# Nanobody recognition of a PRD domain-containing protein from Photobacterium

The site on this Photobacterium PRD domain-containing protein poses a mixed chemical problem. Its helices and loops expose methionine, isoleucine and aromatic side chains among many acidic groups and a few arginines, so a binder has to cover nonpolar surface while accommodating nearby charges. All structures and binding effects described here were computed, and none was measured.

Target sequence: MKERLQLLQEAAVISAESANRCHKISELIETRLKVDTENEQFQMLIIHLARAFDRINNGAPIDHGMDDEMFAEIMMDPIFPQVDILNREIIRIMNVVVPKAENSFFLSNILSLYYSVSEEA

Starting nanobody sequence: QVQLQESGGGLVQAGGSLRLSCAASGSTIRYSFMGWYRQAPGKEREFVATIIITGGTSYADSVKGRFTISRDNAKNTVYLQMNSLKPEDTAVYYCAVIFFMNSKDRGDFSYWGQGTQVTVSS

Residues are numbered sequentially along each chain, without an antibody numbering scheme. Each trial made several replacements in the template, meaning the best nanobody design up to that point.

## The CDR1 and CDR2 contacts

Trial 1 combined S27L in CDR1 with G56S in CDR2. Ser27 had hydrogen-bonded to target Glu40, and the backbone of Gly56 to target Glu73. Compared with the template, the pair produced about equivalent predicted binding and was not kept. Leu27 only grazed Glu40, while Ser56 still hydrogen-bonded to Glu73, which suggested that the bond to Glu40 contributed little.

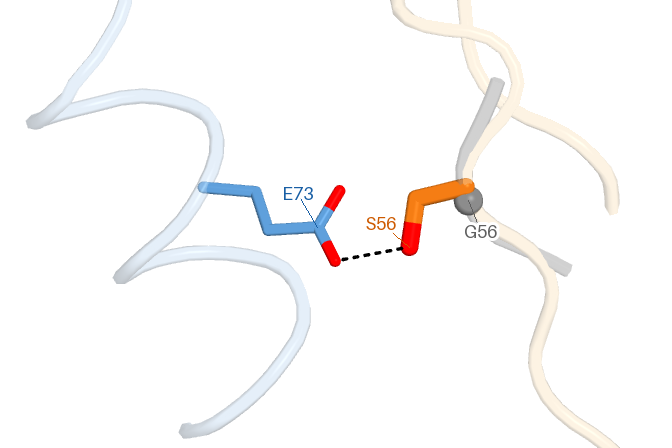
G56S beside target Glu73, with the old side chain in gray, the new one in orange and target residues in blue. Dashes in these pictures mark polar contacts in a single prediction; the text counts only contacts that most of the models share.

Trial 2 made Y31N, I52L and N102G, one in each CDR. Tyr31 had lain against target Tyr115, Ser116 and Glu119, hydrogen-bonding to Glu119 and, through its backbone, to target Ser112. Ile52 had covered target Met70 and Ile74, and Asn102 had brushed target Arg55 and Ile62. Under these replacements, predicted affinity went down. The variant could not be placed reliably on the target, so no contacts were available to explain the loss.

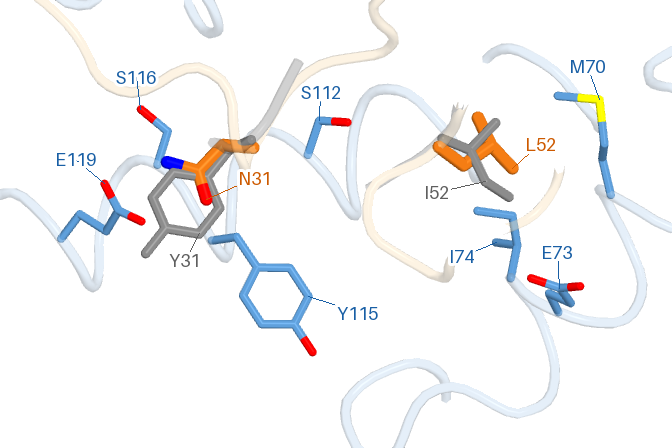
Y31N and I52L with target Met70, Glu73, Ile74, Ser112, Tyr115, Ser116 and Glu119.

Trial 3 combined S32T, I52Y and the CDR3 replacement D108E. Ser32 had hydrogen-bonded to target Gln41, Ile52 had rested on the target's Met70 and Ile74, and Asp108 had only skimmed target Arg51. The set probably impaired binding, according to the prediction. Its bound position was uncertain. A bulky tyrosine may have crowded the space that isoleucine filled, although the other replacements could also have been responsible.

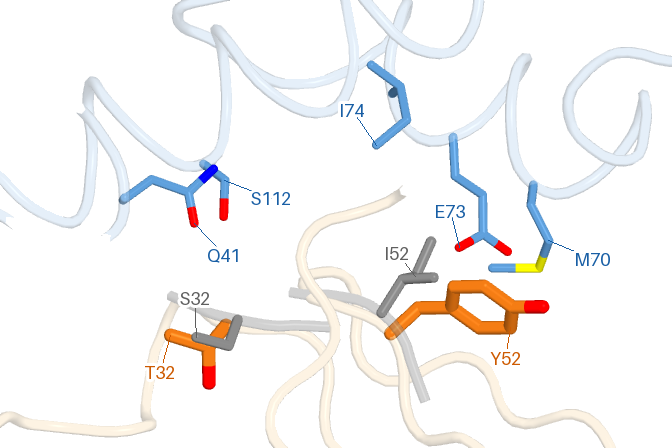
I52Y and S32T with target Gln41, Met70, Glu73, Ile74 and Ser112.

Trial 4 introduced F33Y, S58P and Y111K, again one per CDR. Phe33 had pressed against target Met66 and Ser108, whereas Ser58 and Tyr111 had made marginal contact with target Met70 and Glu40, respectively. Grafting these onto the template loosened its predicted grip, and no dependable arrangement emerged. Burying a hydroxyl near methionine could have been costly, as could a proline that removed a backbone hydrogen-bond donor from CDR2.

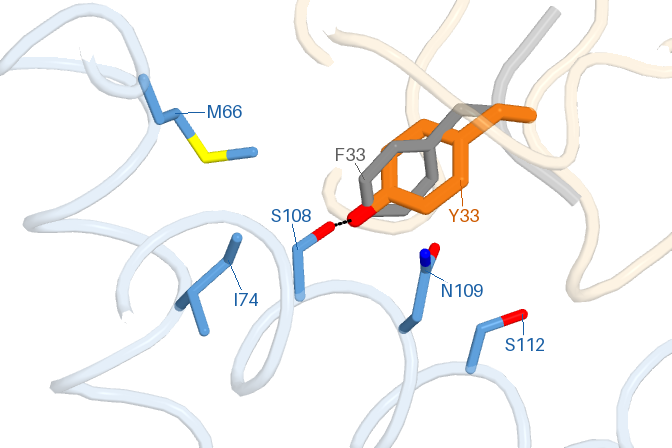
F33Y with target Met66, Ile74, Ser108, Asn109 and Ser112.

## CDR3 and the flanking loops

Trial 5 paired M101H with D105Q in CDR3. Met101 had contacted target His48, and Asp105 had formed a salt bridge with target Arg51. Against the target, the variant was predicted to perform on par with the template, which was retained. His101 leaned on target Ile62 instead, and Gln105 found no lasting partner. The salt bridge therefore seemed dispensable, unless the new histidine contact offset its loss.

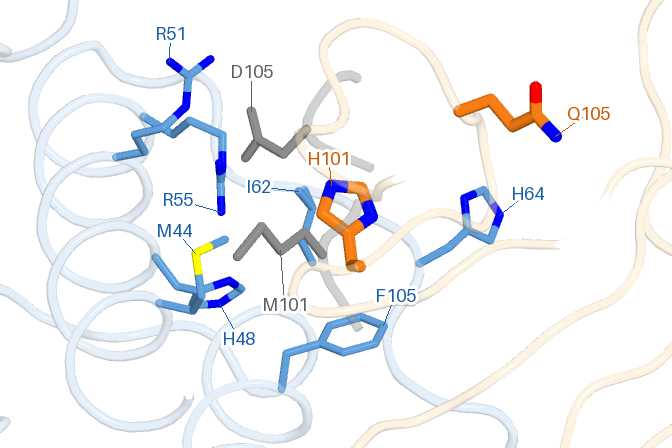
M101H and D105Q with target Met44, His48, Arg51, Arg55, Ile62, His64 and Phe105.

Trial 6 made S27E and G56T, at the positions hydrogen-bonded to target Glu40 and Glu73. Relative to the template, the pair produced looser predicted binding, with no trustworthy model of the complex. Leucine and serine had been tolerated at these positions. Repulsion between the new glutamate and target Glu40 was thus plausible, as was a poor fit of branched threonine in a position that had held glycine.

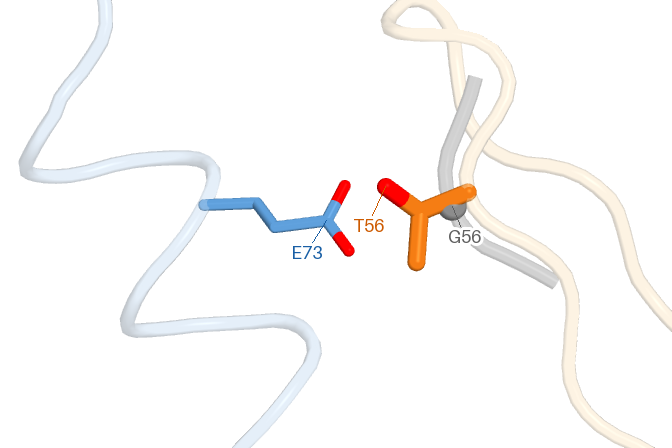
G56T near target Glu73, with the variant laid onto the template's pose.

Trial 7 combined I52Y, M101I and F109Y. Ile52 had contacted target Met70 and Ile74, Met101 target His48, and Phe109 target Met44, Ile47 and Arg51. Under this combination, computed affinity fell, and the binding orientation was left unresolved. Tyr52 had now appeared in two weaker variants, consistent with limited room there, but it was never tested alone.

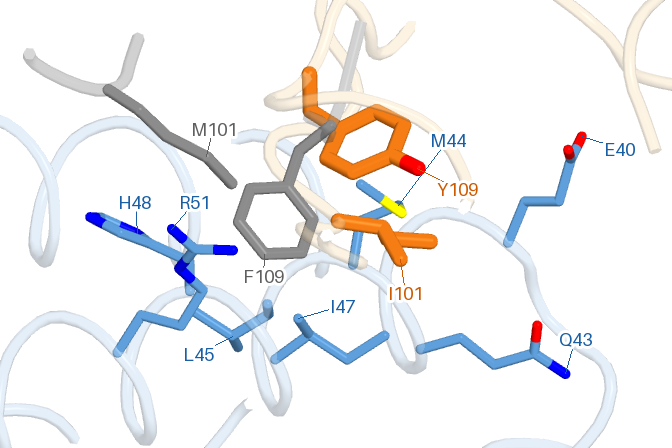
M101I and F109Y near target Met44, Ile47, His48 and Arg51, with the variant superimposed on the template's pose.

Trial 8 made I52L, N102T and F109L. Ile52 and Phe109 had covered the target's nonpolar patches around Met70 and Met44, while Asn102 had lightly touched target Arg55 and Ile62. These replacements probably weakened binding, as modelled. No reliable placement was found. Leucine offers less surface than phenylalanine and may have covered the Met44 patch poorly, though its effect could not be separated from the others.

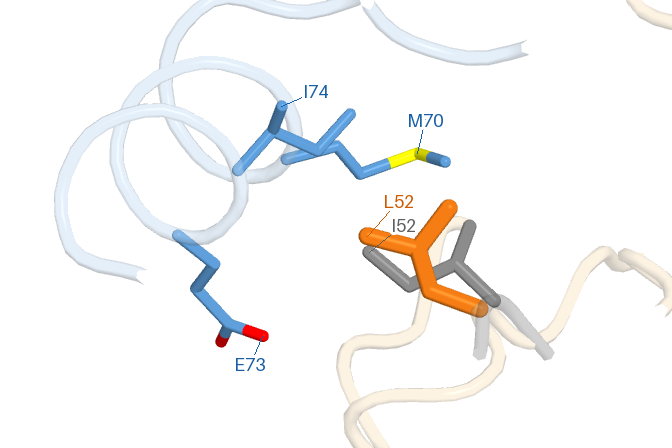
I52L with target Met70, Glu73 and Ile74.

Trial 9 brought together Y31N, N102G and F109L. Tyr31 had lain along the target helix from Ser112 to Glu119, Asn102 near target Arg55 and Ile62, and Phe109 against target Met44, Ile47 and Arg51. Adding them to the template loosened its computed hold, and the docking was again uncertain. Ile52 was intact here, so the replacements shared with trials 2 and 8 might account for those losses without I52L.

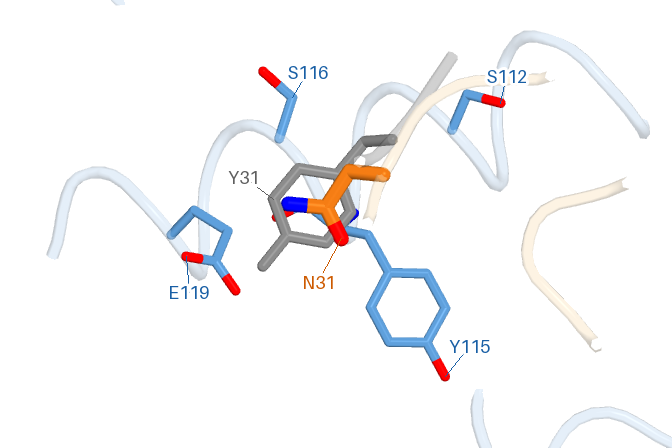
Y31N with target Ser112, Tyr115, Ser116 and Glu119.

Trial 10 changed adjacent CDR3 residues with F100T and M101P. Phe100 had only grazed target His48, Phe105 and Asn109, and Met101 had rested on His48. Against the target, this variant was predicted to perform better than the template and replaced it. The nanobody shifted, bringing Thr100 against target Ile62 and Phe105, and Pro101 against target Met66 and Phe105. Binder Phe99 took up the contact with His48, while binder Ser58 and Asn102 gained hydrogen bonds to target Asp67 and the backbone of target His64, respectively. A smaller residue followed by a rigid proline may have let CDR3 settle into this nonpolar region.

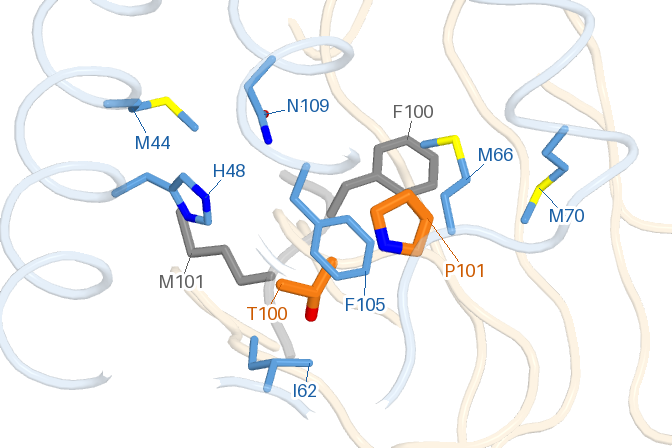
F100T and M101P with target Met44, His48, Ile62, Met66, Met70, Phe105 and Asn109.

## Contacts along the target helices

Trial 11 paired Y31F with I52V. In the new template, Tyr31 had kept its earlier contacts and added a backbone hydrogen bond to target Gln41, and Ile52 had still covered target Met70 and Ile74. Compared with that template, the pair produced looser predicted binding. Phe31 stayed against the helix but lost the hydrogen bonds to target Glu119 and Gln41, and Val52 reached only Met70. Either the missing hydroxyl or the shorter aliphatic side chain could explain the decline.

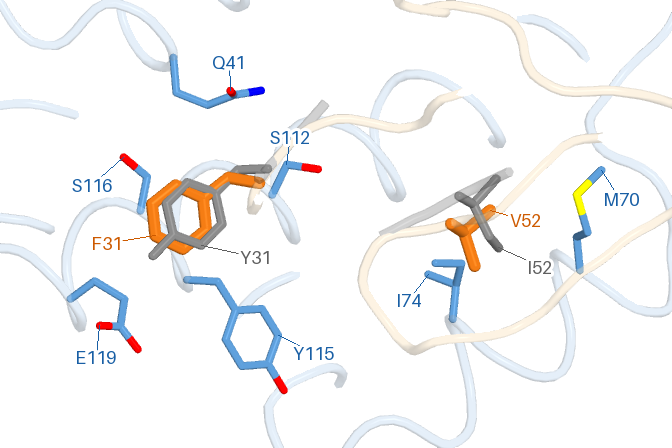
Y31F and I52V with target Gln41, Met70, Ile74, Ser112, Tyr115, Ser116 and Glu119.

Trial 12 made F99L, D105E and S110D in CDR3. Phe99 had contacted target Met44 and His48, with a backbone hydrogen bond to target Asn109. Asp105 had skimmed target Ile62, Asp63 and His64, and Ser110 target Met44. Under these replacements, predicted affinity dropped. Leu99 kept Met44 and the backbone bond but lost His48, and neither new acidic residue engaged the target consistently. Despite some gains in CDR1 and CDR2, binder Pro101 left target Met66 and binder Ser103 lost its bond to target Asp67. The aromatic ring may have helped to seat CDR3.

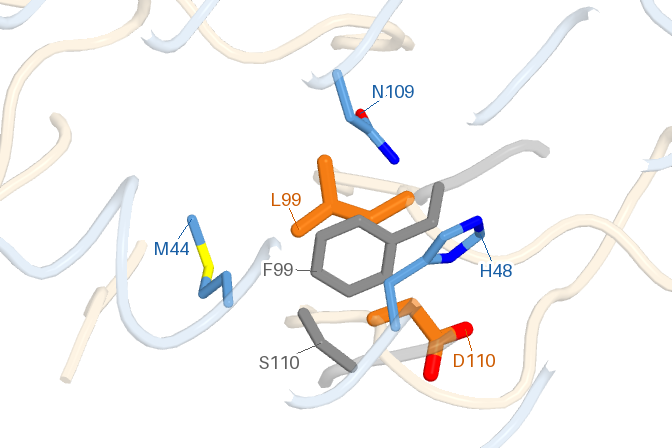
F99L and S110D with target Met44, His48 and Asn109.

Trial 13 combined I52L, S58Y and F109W. Ile52 had lain on target Met70 and Ile74, and Ser58 had touched Met70 and hydrogen-bonded to target Asp67. Phe109 had lacked a stable partner in this template. By prediction, the set probably improved binding, and it became the template. Leu52 contacted target Met70 and Glu73. Tyr58 lay across target Glu69 and Met70, hydrogen-bonding to Glu73 and the Glu69 backbone, and Trp109 reached target Arg55 and Ile62. The added aromatic surface plausibly outweighed losses that included a salt bridge from binder Asp108 to Arg55, although no single replacement could be credited.

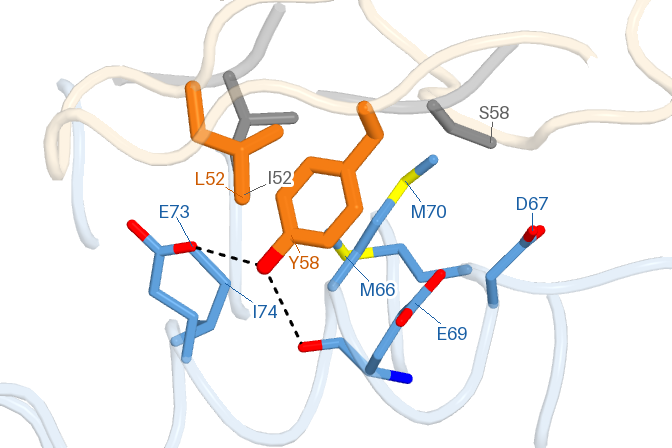
I52L and S58Y with target Met66, Asp67, Glu69, Met70, Glu73 and Ile74.

## The acidic rim and neighbouring loop

Trial 14 introduced T28R and Y31T in CDR1 and S103K in CDR3. Thr28 had brushed target Glu40 and Gln41. Tyr31 had contacted target Gln41, Tyr115, Ser116 and Glu119, with its backbone bonded to target Ser112, and Ser103 had hydrogen-bonded to target Asp67. Grafting these onto the template improved its predicted grip, and all were carried forward. Thr31 kept the contacts from Ser112 to Glu119 and hydrogen-bonded to Gln41, so a ring appeared unnecessary there. Lys103 retained a backbone bond to Asp67 and formed a salt bridge with target Glu69, while Arg28 merely approached Glu119. Positive charge probably suited this acidic rim, though the replacements were not separated.

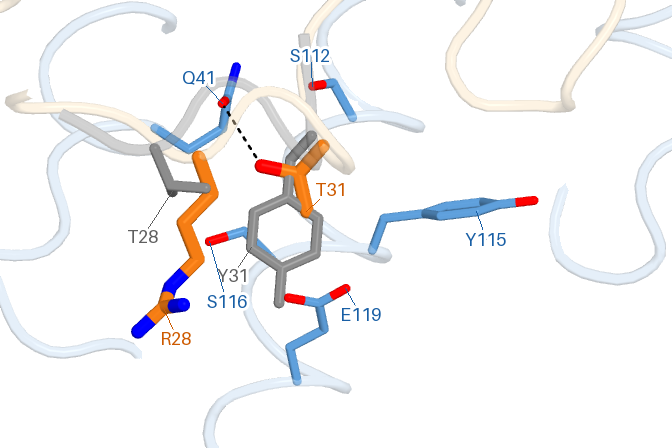
Y31T and T28R with target Gln41, Ser112, Tyr115, Ser116 and Glu119.

Trial 15 made I53L, P101G and N102H. Ile53 had rested on target Leu111, Ser112 and Tyr115, and Pro101 on target Met66 and Phe105. Asn102 had hydrogen-bonded to target Asp67 and the backbone of target Gly65. Against the target, the variant was predicted to perform far worse than the template, and it had no credible bound arrangement. Glycine would remove both proline's nonpolar ring and its backbone restraint, and histidine might not reproduce asparagine's bonds. A change in shape at position 53 could also have contributed.

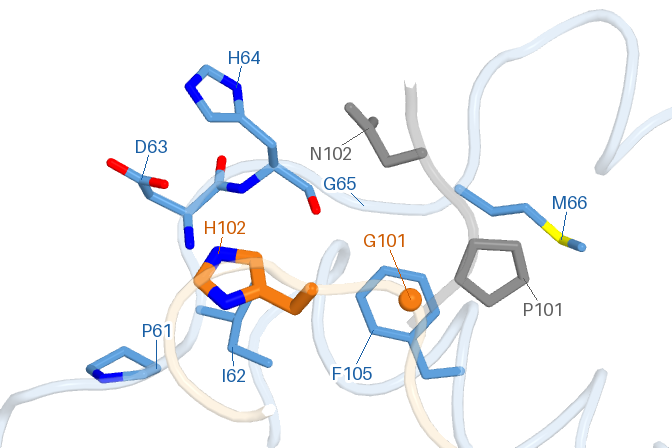
N102H and P101G near the target loop from Pro61 to Met66 and target Phe105, with the variant laid onto the template's pose.

Trial 16 paired S27K with L52M. Ser27 had made only glancing contact with target Glu40 and Met44, and Leu52 had touched target Met66, Met70 and Glu73. Relative to the template, the pair produced roughly equivalent predicted binding and was not adopted. Lys27 lay along Glu40, Met44 and target Gln41, hydrogen-bonding to the last, while Met52 exchanged Met66 for target Ile74. Binder Ser32 lost its own bond to Gln41, so the gains and losses may have cancelled.

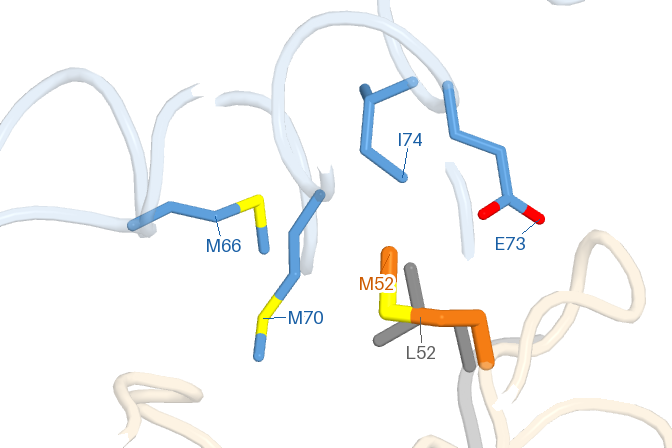
L52M with target Met66, Met70, Glu73 and Ile74.

Trial 17 combined R30S in CDR1 with K103R in CDR3. Arg30 had formed a salt bridge with target Glu119, and Lys103 had engaged target Asp67 and Glu69. Under these replacements, predicted affinity held about steady, and the template stood. Ser30 hydrogen-bonded to Glu119, and Arg103 formed salt bridges with both Asp67 and Glu69. Either these positions tolerated alternative polar partners, or a gain at one offset a loss at the other.

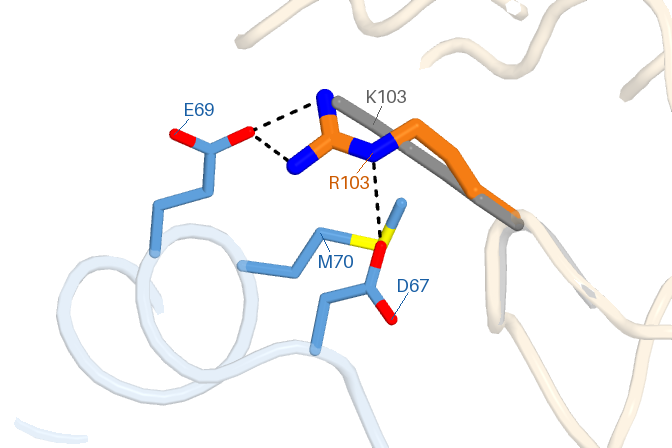
K103R with target Asp67, Glu69 and Met70.

## The final interface

The best design was that of trial 14, carrying T28R, Y31T, I52L, S58Y, F100T, M101P, S103K and F109W. It was predicted to bind far better than the starting nanobody, and its interface was modelled with confidence.

Final sequence: QVQLQESGGGLVQAGGSLRLSCAASGSRIRTSFMGWYRQAPGKEREFVATILITGGTYYADSVKGRFTISRDNAKNTVYLQMNSLKPEDTAVYYCAVIFTPNKKDRGDWSYWGQGTQVTVSS

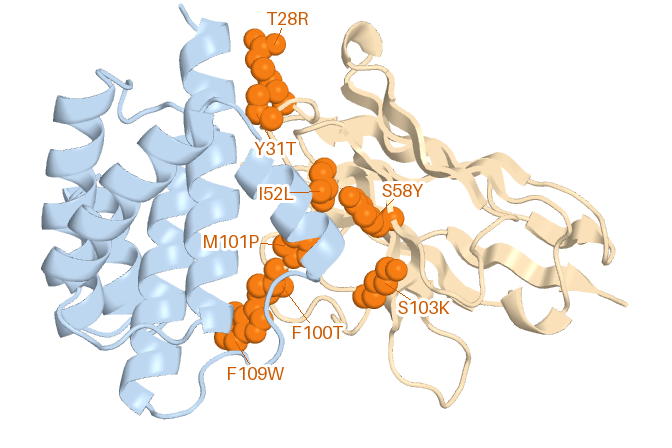
The final complex, with the target in pale blue, the binder in pale orange and side chains that differ from the start as orange spheres.

The predictions favored a nonpolar core over the target's Met66, Met70, Ile74 and Phe105, supplied by binder Phe33, Leu52, Thr100 and Pro101. Position 52 suited a medium-sized side chain such as leucine, isoleucine or methionine, and binder Ile53 covered target Leu111 and Tyr115. Aromatic residues bordered this core, with Tyr58 on target Glu69 and Met70, Phe99 on target Met44 and His48, and Trp109 on target Arg51, Arg55 and Ile62.

Around the core, the predictions favored hydrogen-bond donors and positive charge. These included binder Thr31 and Ser32 at target Gln41, binder Thr54 and the Gly56 backbone at target Glu73, binder Asn102 at target Gly65 and Asp67, and lysine or arginine at binder position 103 near target Glu69. They disfavored variants that added acidic residues, placed tyrosine or valine at position 52, reduced Phe99 or Phe109 to leucine, or disturbed Ile53, Pro101 and Asn102 together. Because every trial combined replacements, these preferences remain inferences about the individual positions.